Nanobody variants against a HugZ family protein

Target, a HugZ family protein: MSDDEADRLLAVQNAYQALIASQQTLILSTVNQHQQPEISYAPFVQDEQGVFYIFVSELASHTANLLQSGRTSIMIVRDEVQSRNLFARERVSYQCSASDIPLSDPVSEIPLTQLQERFGETIKLLRTLADFHLIALTPETGRYVAGFGKAYDLILPDGIPVAVNGESKKK

Starting nanobody binder, numbered sequentially along the chain: QLQLVESGGGLVQAGGSLRLSCTASGSTGNIGWFRQGPGKEREFVAYILSSDGKAYYADSVKGRFTISRDNAKNTLYLQMNSLKSEDTAVYYCAALVKVGRGVERVWGKGTRVTVSS

Folding the sequences together gives this model.
Amino acid sequence: MSDDEADRLLAVQNAYQALIASQQTLILSTVNQHQQPEISYAPFVQDEQGVFYIFVSELASHTANLLQSGRTSIMIVRDEVQSRNLFARERVSYQCSASDIPLSDPVSEIPLTQLQERFGETIKLLRTLADFHLIALTPETGRYVAGFGKAYDLILPDGIPVAVNGESKKK
Amino acid sequence: QLQLVESGGGLVQAGGSLRLSCTASGSTGNIGWFRQGPGKEREFVAYILSSDGKAYYADSVKGRFTISRDNAKNTLYLQMNSLKSEDTAVYYCAALVKVGRGVERVWGKGTRVTVSS
């Protein structure tokens, strides 16, 4: 790999990581018991292995969907007002498996402490309620779109970007 | 497979200090310190983010314990000062590790700390 190519790939990797760090919520796509898609959002943190954690109420249908299916797709997208081209908003998406982390397990304290640091007293209050679940969303495949014609598959677990080789057919 | 090895435990007088180490065989972003006192459940002690060094502590150890990390050595440290008899426990490092489609707990074997009066 040339030094220029390595620098470019590092810049792309830094860019999507900065996008994730700039956002406090992710868009969450789940499938209900009738195999119908549902869309919602949740506040999140991401660990250093790339796993996302959300703390979600049984009152929201996405919680039951995640617990039942064990699957989700997520997206983190640049805000509209910060996007110069709305047809190509900067975004990163992942196909994830979902797993419940029992709150009785003391290791749950690691992601809960991260959530509480990021979101403060709201998390501290929610932790006193019995109907909240800590769910780990583990990326299996990922894609980053930096702009029009600038799409990358993310090679997990390291998240190494690989440009999507797509050429439009010309007439 | 990730393996975690604690060291540095021992016998120390109340008011004394001890430094624990946790060395990992692989990527370690999500490692924290836990402990299990005699007849008690395992409890959280401390955690540190490798990205910005932000540290988190159980209320029972705030101001007395300091967690730190050497990313080059994949090693996590716990500096324990002003030790009390209630700090007597087996100390563990543990992680939530991505495995296949989910996360698993990985525990070290522990290192014993005994605080004498």

All structures and binding effects described here come from computation, not measurement.

1. How does binding shift, if at all, with R105K? Result: No real shift is predicted, and the starting design remains the parent sequence. Binder R105 lies against target D105 and V107 and forms a salt bridge with the aspartate. Lysine makes the same contacts, so either positive side chain appears to serve.

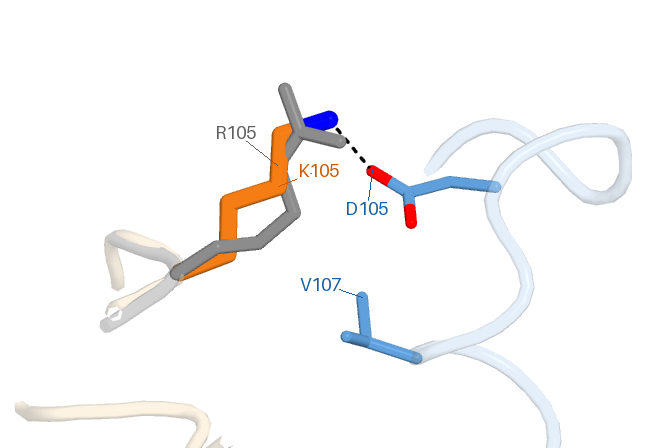
R105K beside target D105 and V107, with the old side chain gray, the new one orange and target residues blue. In every panel, a dashed line is a polar contact in that particular model; the text follows the consensus of the predictions, so the two can differ.

2. Which binds more strongly, L96W+R101E or the parent sequence? Result: The parent is predicted to bind more strongly. Binder L96 nestles among target Y53, V107 and P111, while binder R101 forms a salt bridge with target E140. The variant cannot be placed reliably on the target. Tryptophan may crowd the hydrophobic patch and glutamate may repel E140, but their effects cannot be separated.

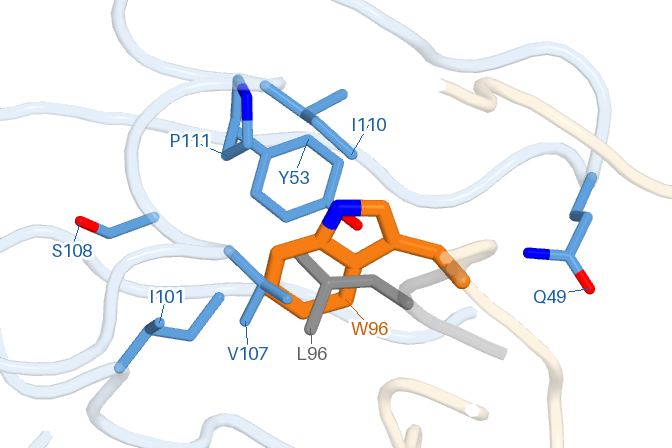
L96W laid onto the parent's pose, near target Y53, I101, V107 and P111.

3. If we make Y56S+L96F, do we lose affinity? Result: Yes, predicted affinity falls. In the parent, binder Y56 rests on T113 and E117 of a target helix. The variant has no dependable bound model, but serine would probably cover less of that helix, and phenylalanine may be too bulky for the leucine's site. Either change could be responsible.

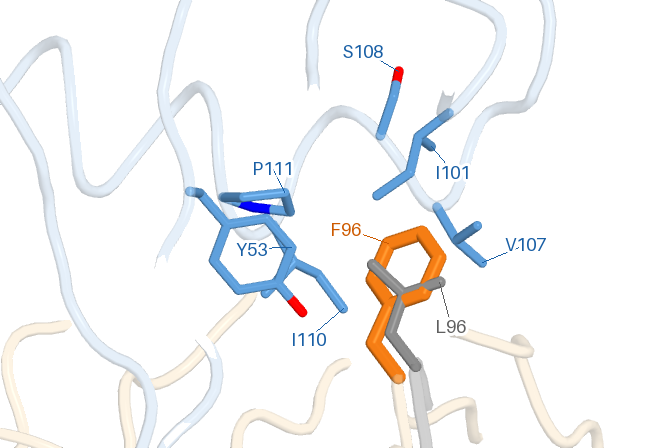
L96F laid onto the parent's pose, among target Y53, V107, I110 and P111.

4. Is binding diminished in the L49R+R105P variant? Result: Yes, it is computed to be diminished. Binder L49 touches target Q114, and binder R105 pairs with target D105. The new contacts are uncertain. Proline cannot supply the charge that lysine preserves in variant 1, and it constrains the backbone, though arginine at 49 may also contribute.

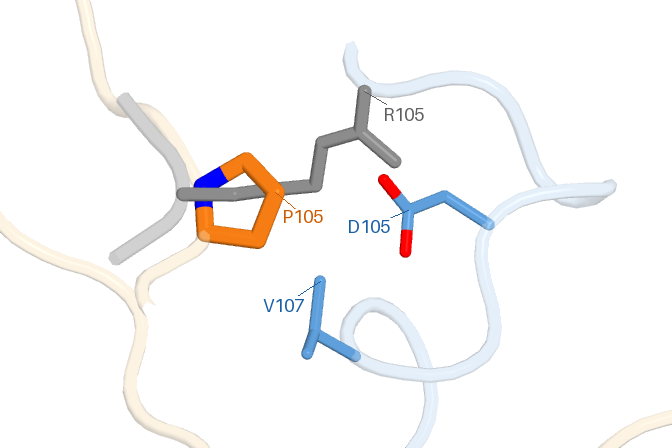
R105P with target D105 and V107.

5. Which way, if either, does G29R move binding? Result: Modelled binding shifts downward. Binder G29 only grazes E48 in a target loop, and no trustworthy placement emerges for the arginine variant. A positive charge near a glutamate might seem attractive, but this position may need glycine's small size or backbone freedom more.

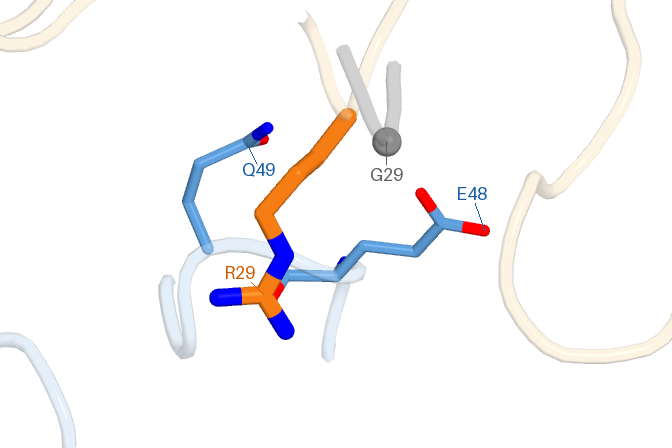
G29R next to target E48 and Q49.

6. How does N30F+K98R rank against the parent sequence? Result: The variant is predicted to bind far more strongly and becomes the parent sequence. Binder N30 reaches only target D47. Phenylalanine gives up the hydrogen bond to that residue but still touches it, and also meets target Y53, I110, P111 and Q114, plausibly burying more hydrophobic surface. Binder R98 keeps the lysine's contacts with target Q49, V51 and T138, adds packing against Q49 and P157, and hydrogen bonds to the P139 backbone. Nearby, binder S27 and G29 gain hydrogen bonds to target Q49, while binder S51 and L96 lose theirs to the same loop. Both changes add contacts, so neither takes sole credit.

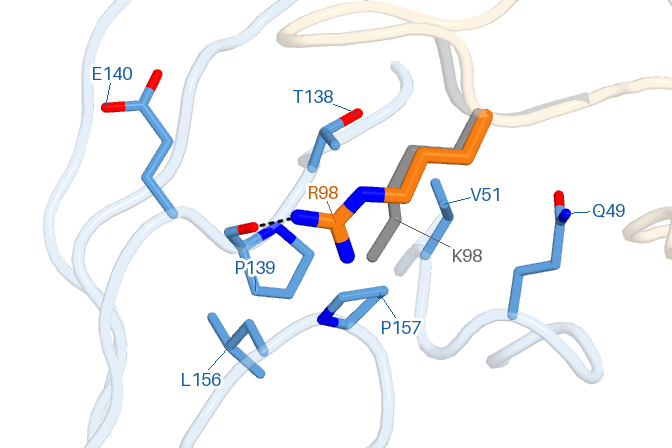
K98R among target Q49, V51, T138, P139 and P157.

7. Does making Y47Q+A94F cost affinity? Result: Yes, computed affinity falls sharply. Binder Y47 lies along target I110, T113 and Q114, whereas glutamine offers only hydrogen bonds to Q114 and the I110 backbone. Binder A94 hardly reaches target V107, while phenylalanine presses on V107 and I110. Binder S27 and G29 also lose their hydrogen bonds to target Q49, suggesting that the new local contacts come at the expense of the wider fit.

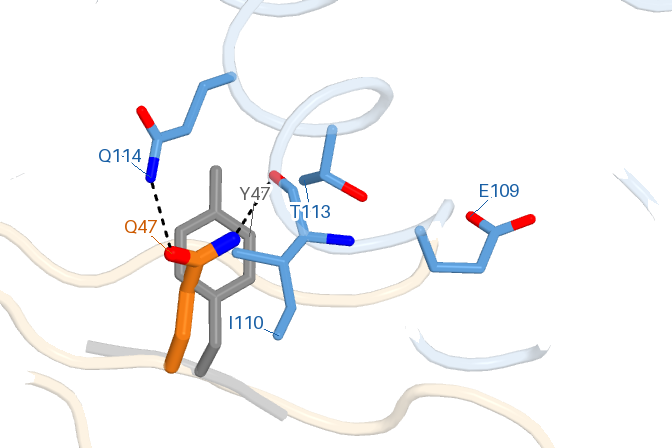
Y47Q alongside target E109, I110, T113 and Q114.

8. Does T28Q+R101W diminish binding? Result: Yes, predicted binding is greatly diminished. Binder T28 merely brushes target E48 and Q49, while binder R101 pairs with target E140 despite the like charge of target R71 nearby. The variant's bound arrangement is unresolved. Losing the salt bridge is a plausible cause, but a cost from T28Q cannot be excluded.

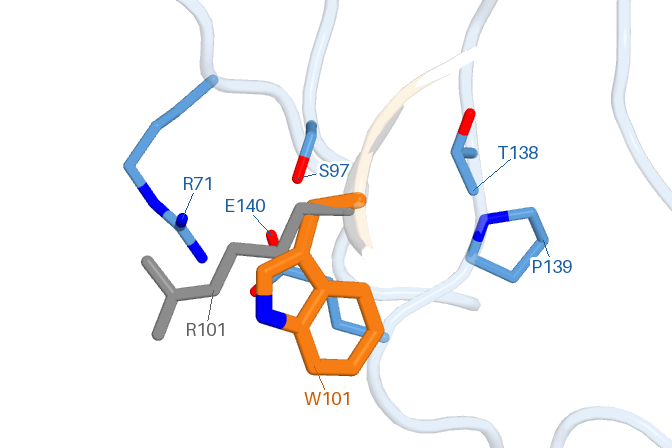
R101W near target R71, S97 and E140.

9. What shift in binding, if any, follows from F30L? Result: A large downward shift is predicted. Leucine retains the phenylalanine's contacts with target D47, Y53, I110 and P111 but no longer reaches Q114. Binder S27 also loses a hydrogen bond to target Q49. This single change suggests that hydrophobicity alone is insufficient at position 30, and that the ring's reach and flat shape matter.

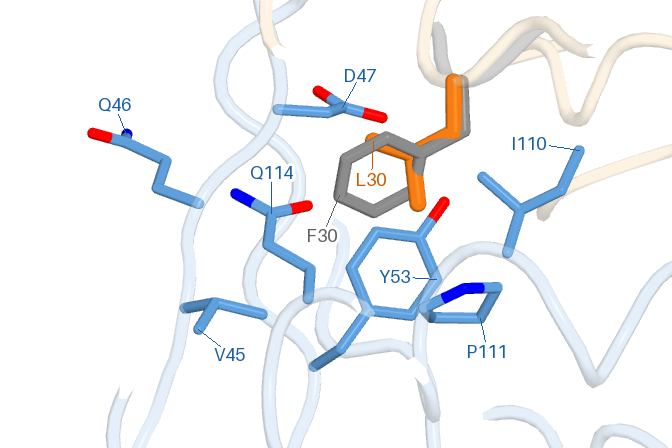
F30L among target D47, Y53, I110, P111 and Q114.

10. Of L49N and the parent sequence, which holds the target more tightly? Result: The variant appears stronger in the prediction and is carried forward as the parent sequence. Binder L49 simply rests against target Q114, whereas asparagine hydrogen bonds to it. An amide probably suits this polar helix residue better than a hydrocarbon does. Binder Y56 also gains contact with target Q114, although binder S50 loses its backbone hydrogen bond to target E48.

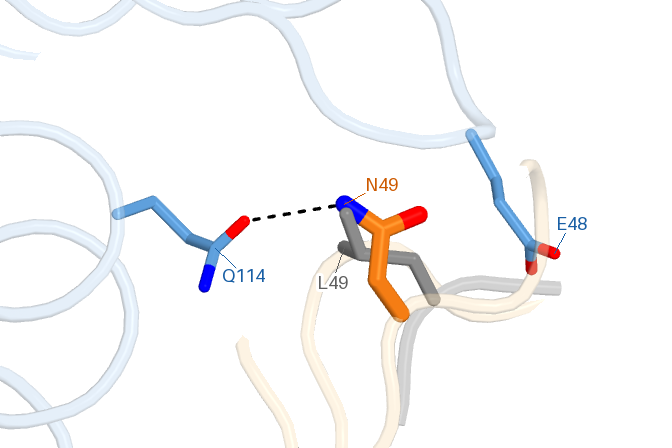
L49N with target E48 and Q114.

11. If we make S27L+T28N, is affinity lost? Result: Yes, affinity is expected to fall. Binder S27 hydrogen bonds to target Q49 through both backbone and side chain, while leucine finds no lasting contact. Binder position 28 stays at the fringe of target E48 and Q49 with either residue. The lost serine bonds are the likelier explanation, although the changes are not tested apart.

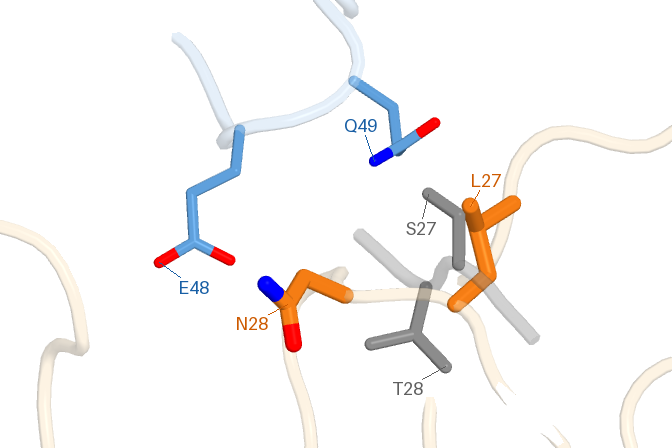
S27L+T28N beside target E48 and Q49.

12. Is binding to the target reduced by G29E? Result: Yes, modelled binding is much reduced. In this parent, the backbone of binder G29 hydrogen bonds to target Q49. The variant yields no reliable complex. Glutamate could be repelled by target D47 and E48, but arginine also fares poorly here, so limited room or backbone strain better fits both results.

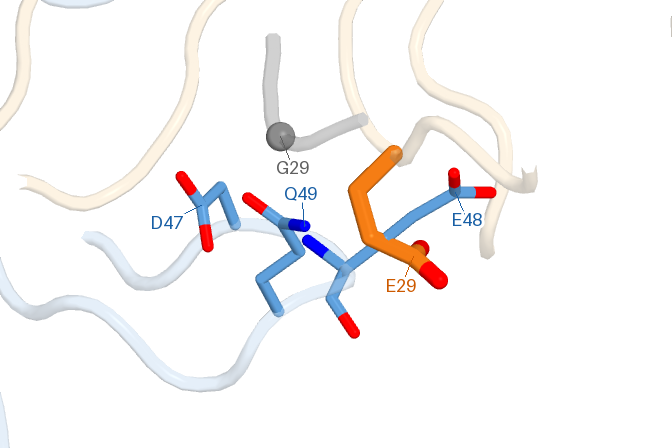
G29E laid onto the parent's pose, near target D47, E48 and Q49.

13. How, if at all, does binding respond to S50F? Result: Predicted binding stays about level, and the parent is kept. Binder S50 hydrogen bonds to target E48, which phenylalanine scarcely touches. New hydrogen bonds appear between the backbones of binder G29 and target E48, and between binder Y47 and target Q114. These may offset the loss, or the serine bond may be worth little.

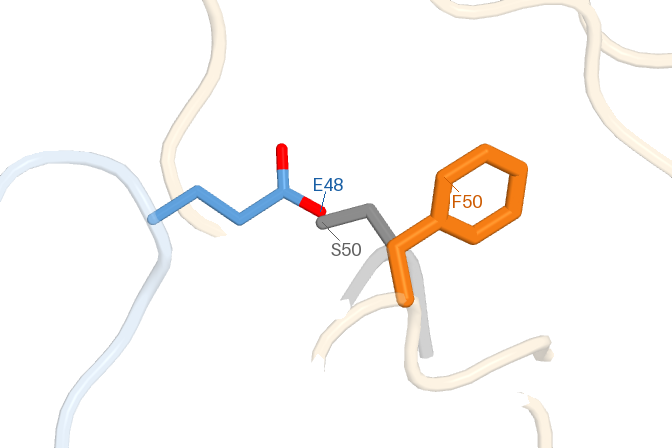
S50F next to target E48.

14. Which ranks as the stronger binder, R98F or the parent sequence? Result: The parent does, by a wide predicted margin. Binder R98 stretches across target Q49, V51, T138, P139 and P157 and hydrogen bonds to the P139 backbone. Where phenylalanine would sit is unclear. Its side chain cannot donate that bond, and a rigid ring probably cannot follow the arginine's path.

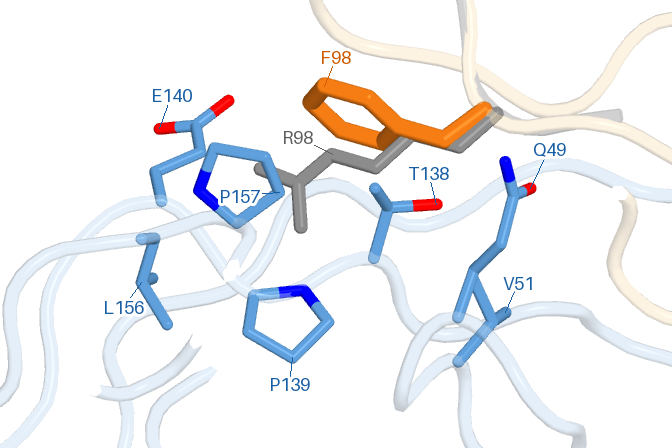
R98F amid target Q49, V51, T138, P139 and P157.

15. Do we give up affinity with T28Q+R98Q? Result: Yes, predicted affinity drops steeply. The variant has no credible bound model. Binder T28 has little contact to lose, whereas glutamine at 98 lacks the arginine's length and charge and may fall short of target P139. That reading agrees with R98F, but T28Q is also present in variant 8 and may carry its own penalty.

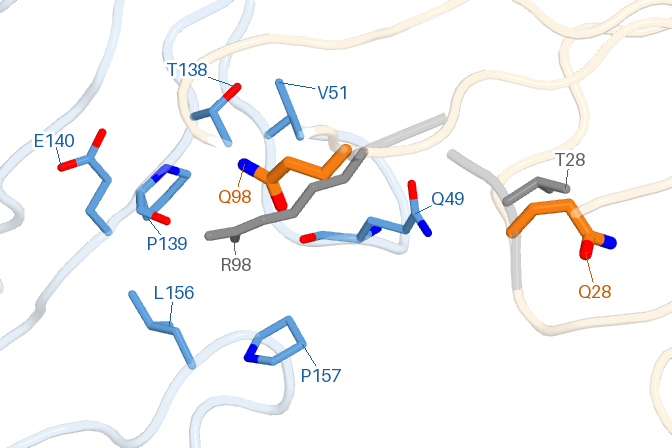
T28Q+R98Q laid onto the parent's pose, with target Q49, V51, T138 and P139.

16. Is binding diminished with Y56W? Result: No, it is computed to be about the same, and the parent is kept. Like binder Y56, tryptophan covers target T113, Q114 and E117, and it adds a hydrogen bond to E117. Binder W107 also gains one to target D105. Either ring seems to fit, and the contacts do not explain why the extra bonds bring no advantage.

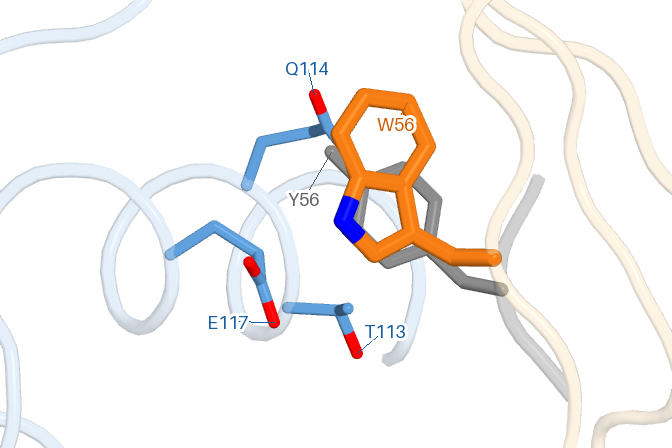
Y56W against target T113, Q114 and E117.

The best design overall carries N30F+L49N+K98R. Its interface is modelled with confidence, and it is predicted to bind far better than the start.

Final sequence: QLQLVESGGGLVQAGGSLRLSCTASGSTGFIGWFRQGPGKEREFVAYINSSDGKAYYADSVKGRFTISRDNAKNTLYLQMNSLKSEDTAVYYCAALVRVGRGVERVWGKGTRVTVSS

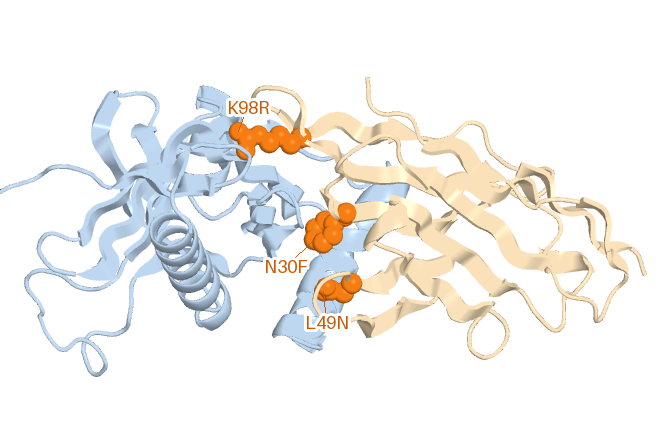
The whole final complex, with the target pale blue, the binder pale orange and the side chains changed by N30F+L49N+K98R as orange spheres.

The predictions favor a binder that covers the hydrophobic surface around target Y53, V107, I110 and P111 with closely fitting side chains. Phenylalanine at binder position 30 does far better than leucine. Binder L96, Y47 and A94 are best retained, though the evidence against replacing them comes only from paired changes.

Around that surface, the predictions favor specific polar partners. Binder R98 reaches the target P139 backbone, binder N49 bonds to target Q114, and binder S27 and G29 hold target Q49. Positive side chains at binder positions 101 and 105 pair with target E140 and D105, respectively. There is some freedom in the binder too: arginine or lysine at 105, tyrosine or tryptophan at 56, and serine or phenylalanine at 50 look equivalent.

The clearest things to avoid, by these predictions, are a large charged residue at binder position 29, shrinking the ring at 30 to leucine, and an aromatic ring in place of arginine at 98. Added bulk at 94 or 96, and loss of the hydrogen bonds at 27 or the salt bridges at 101 and 105, also call for caution.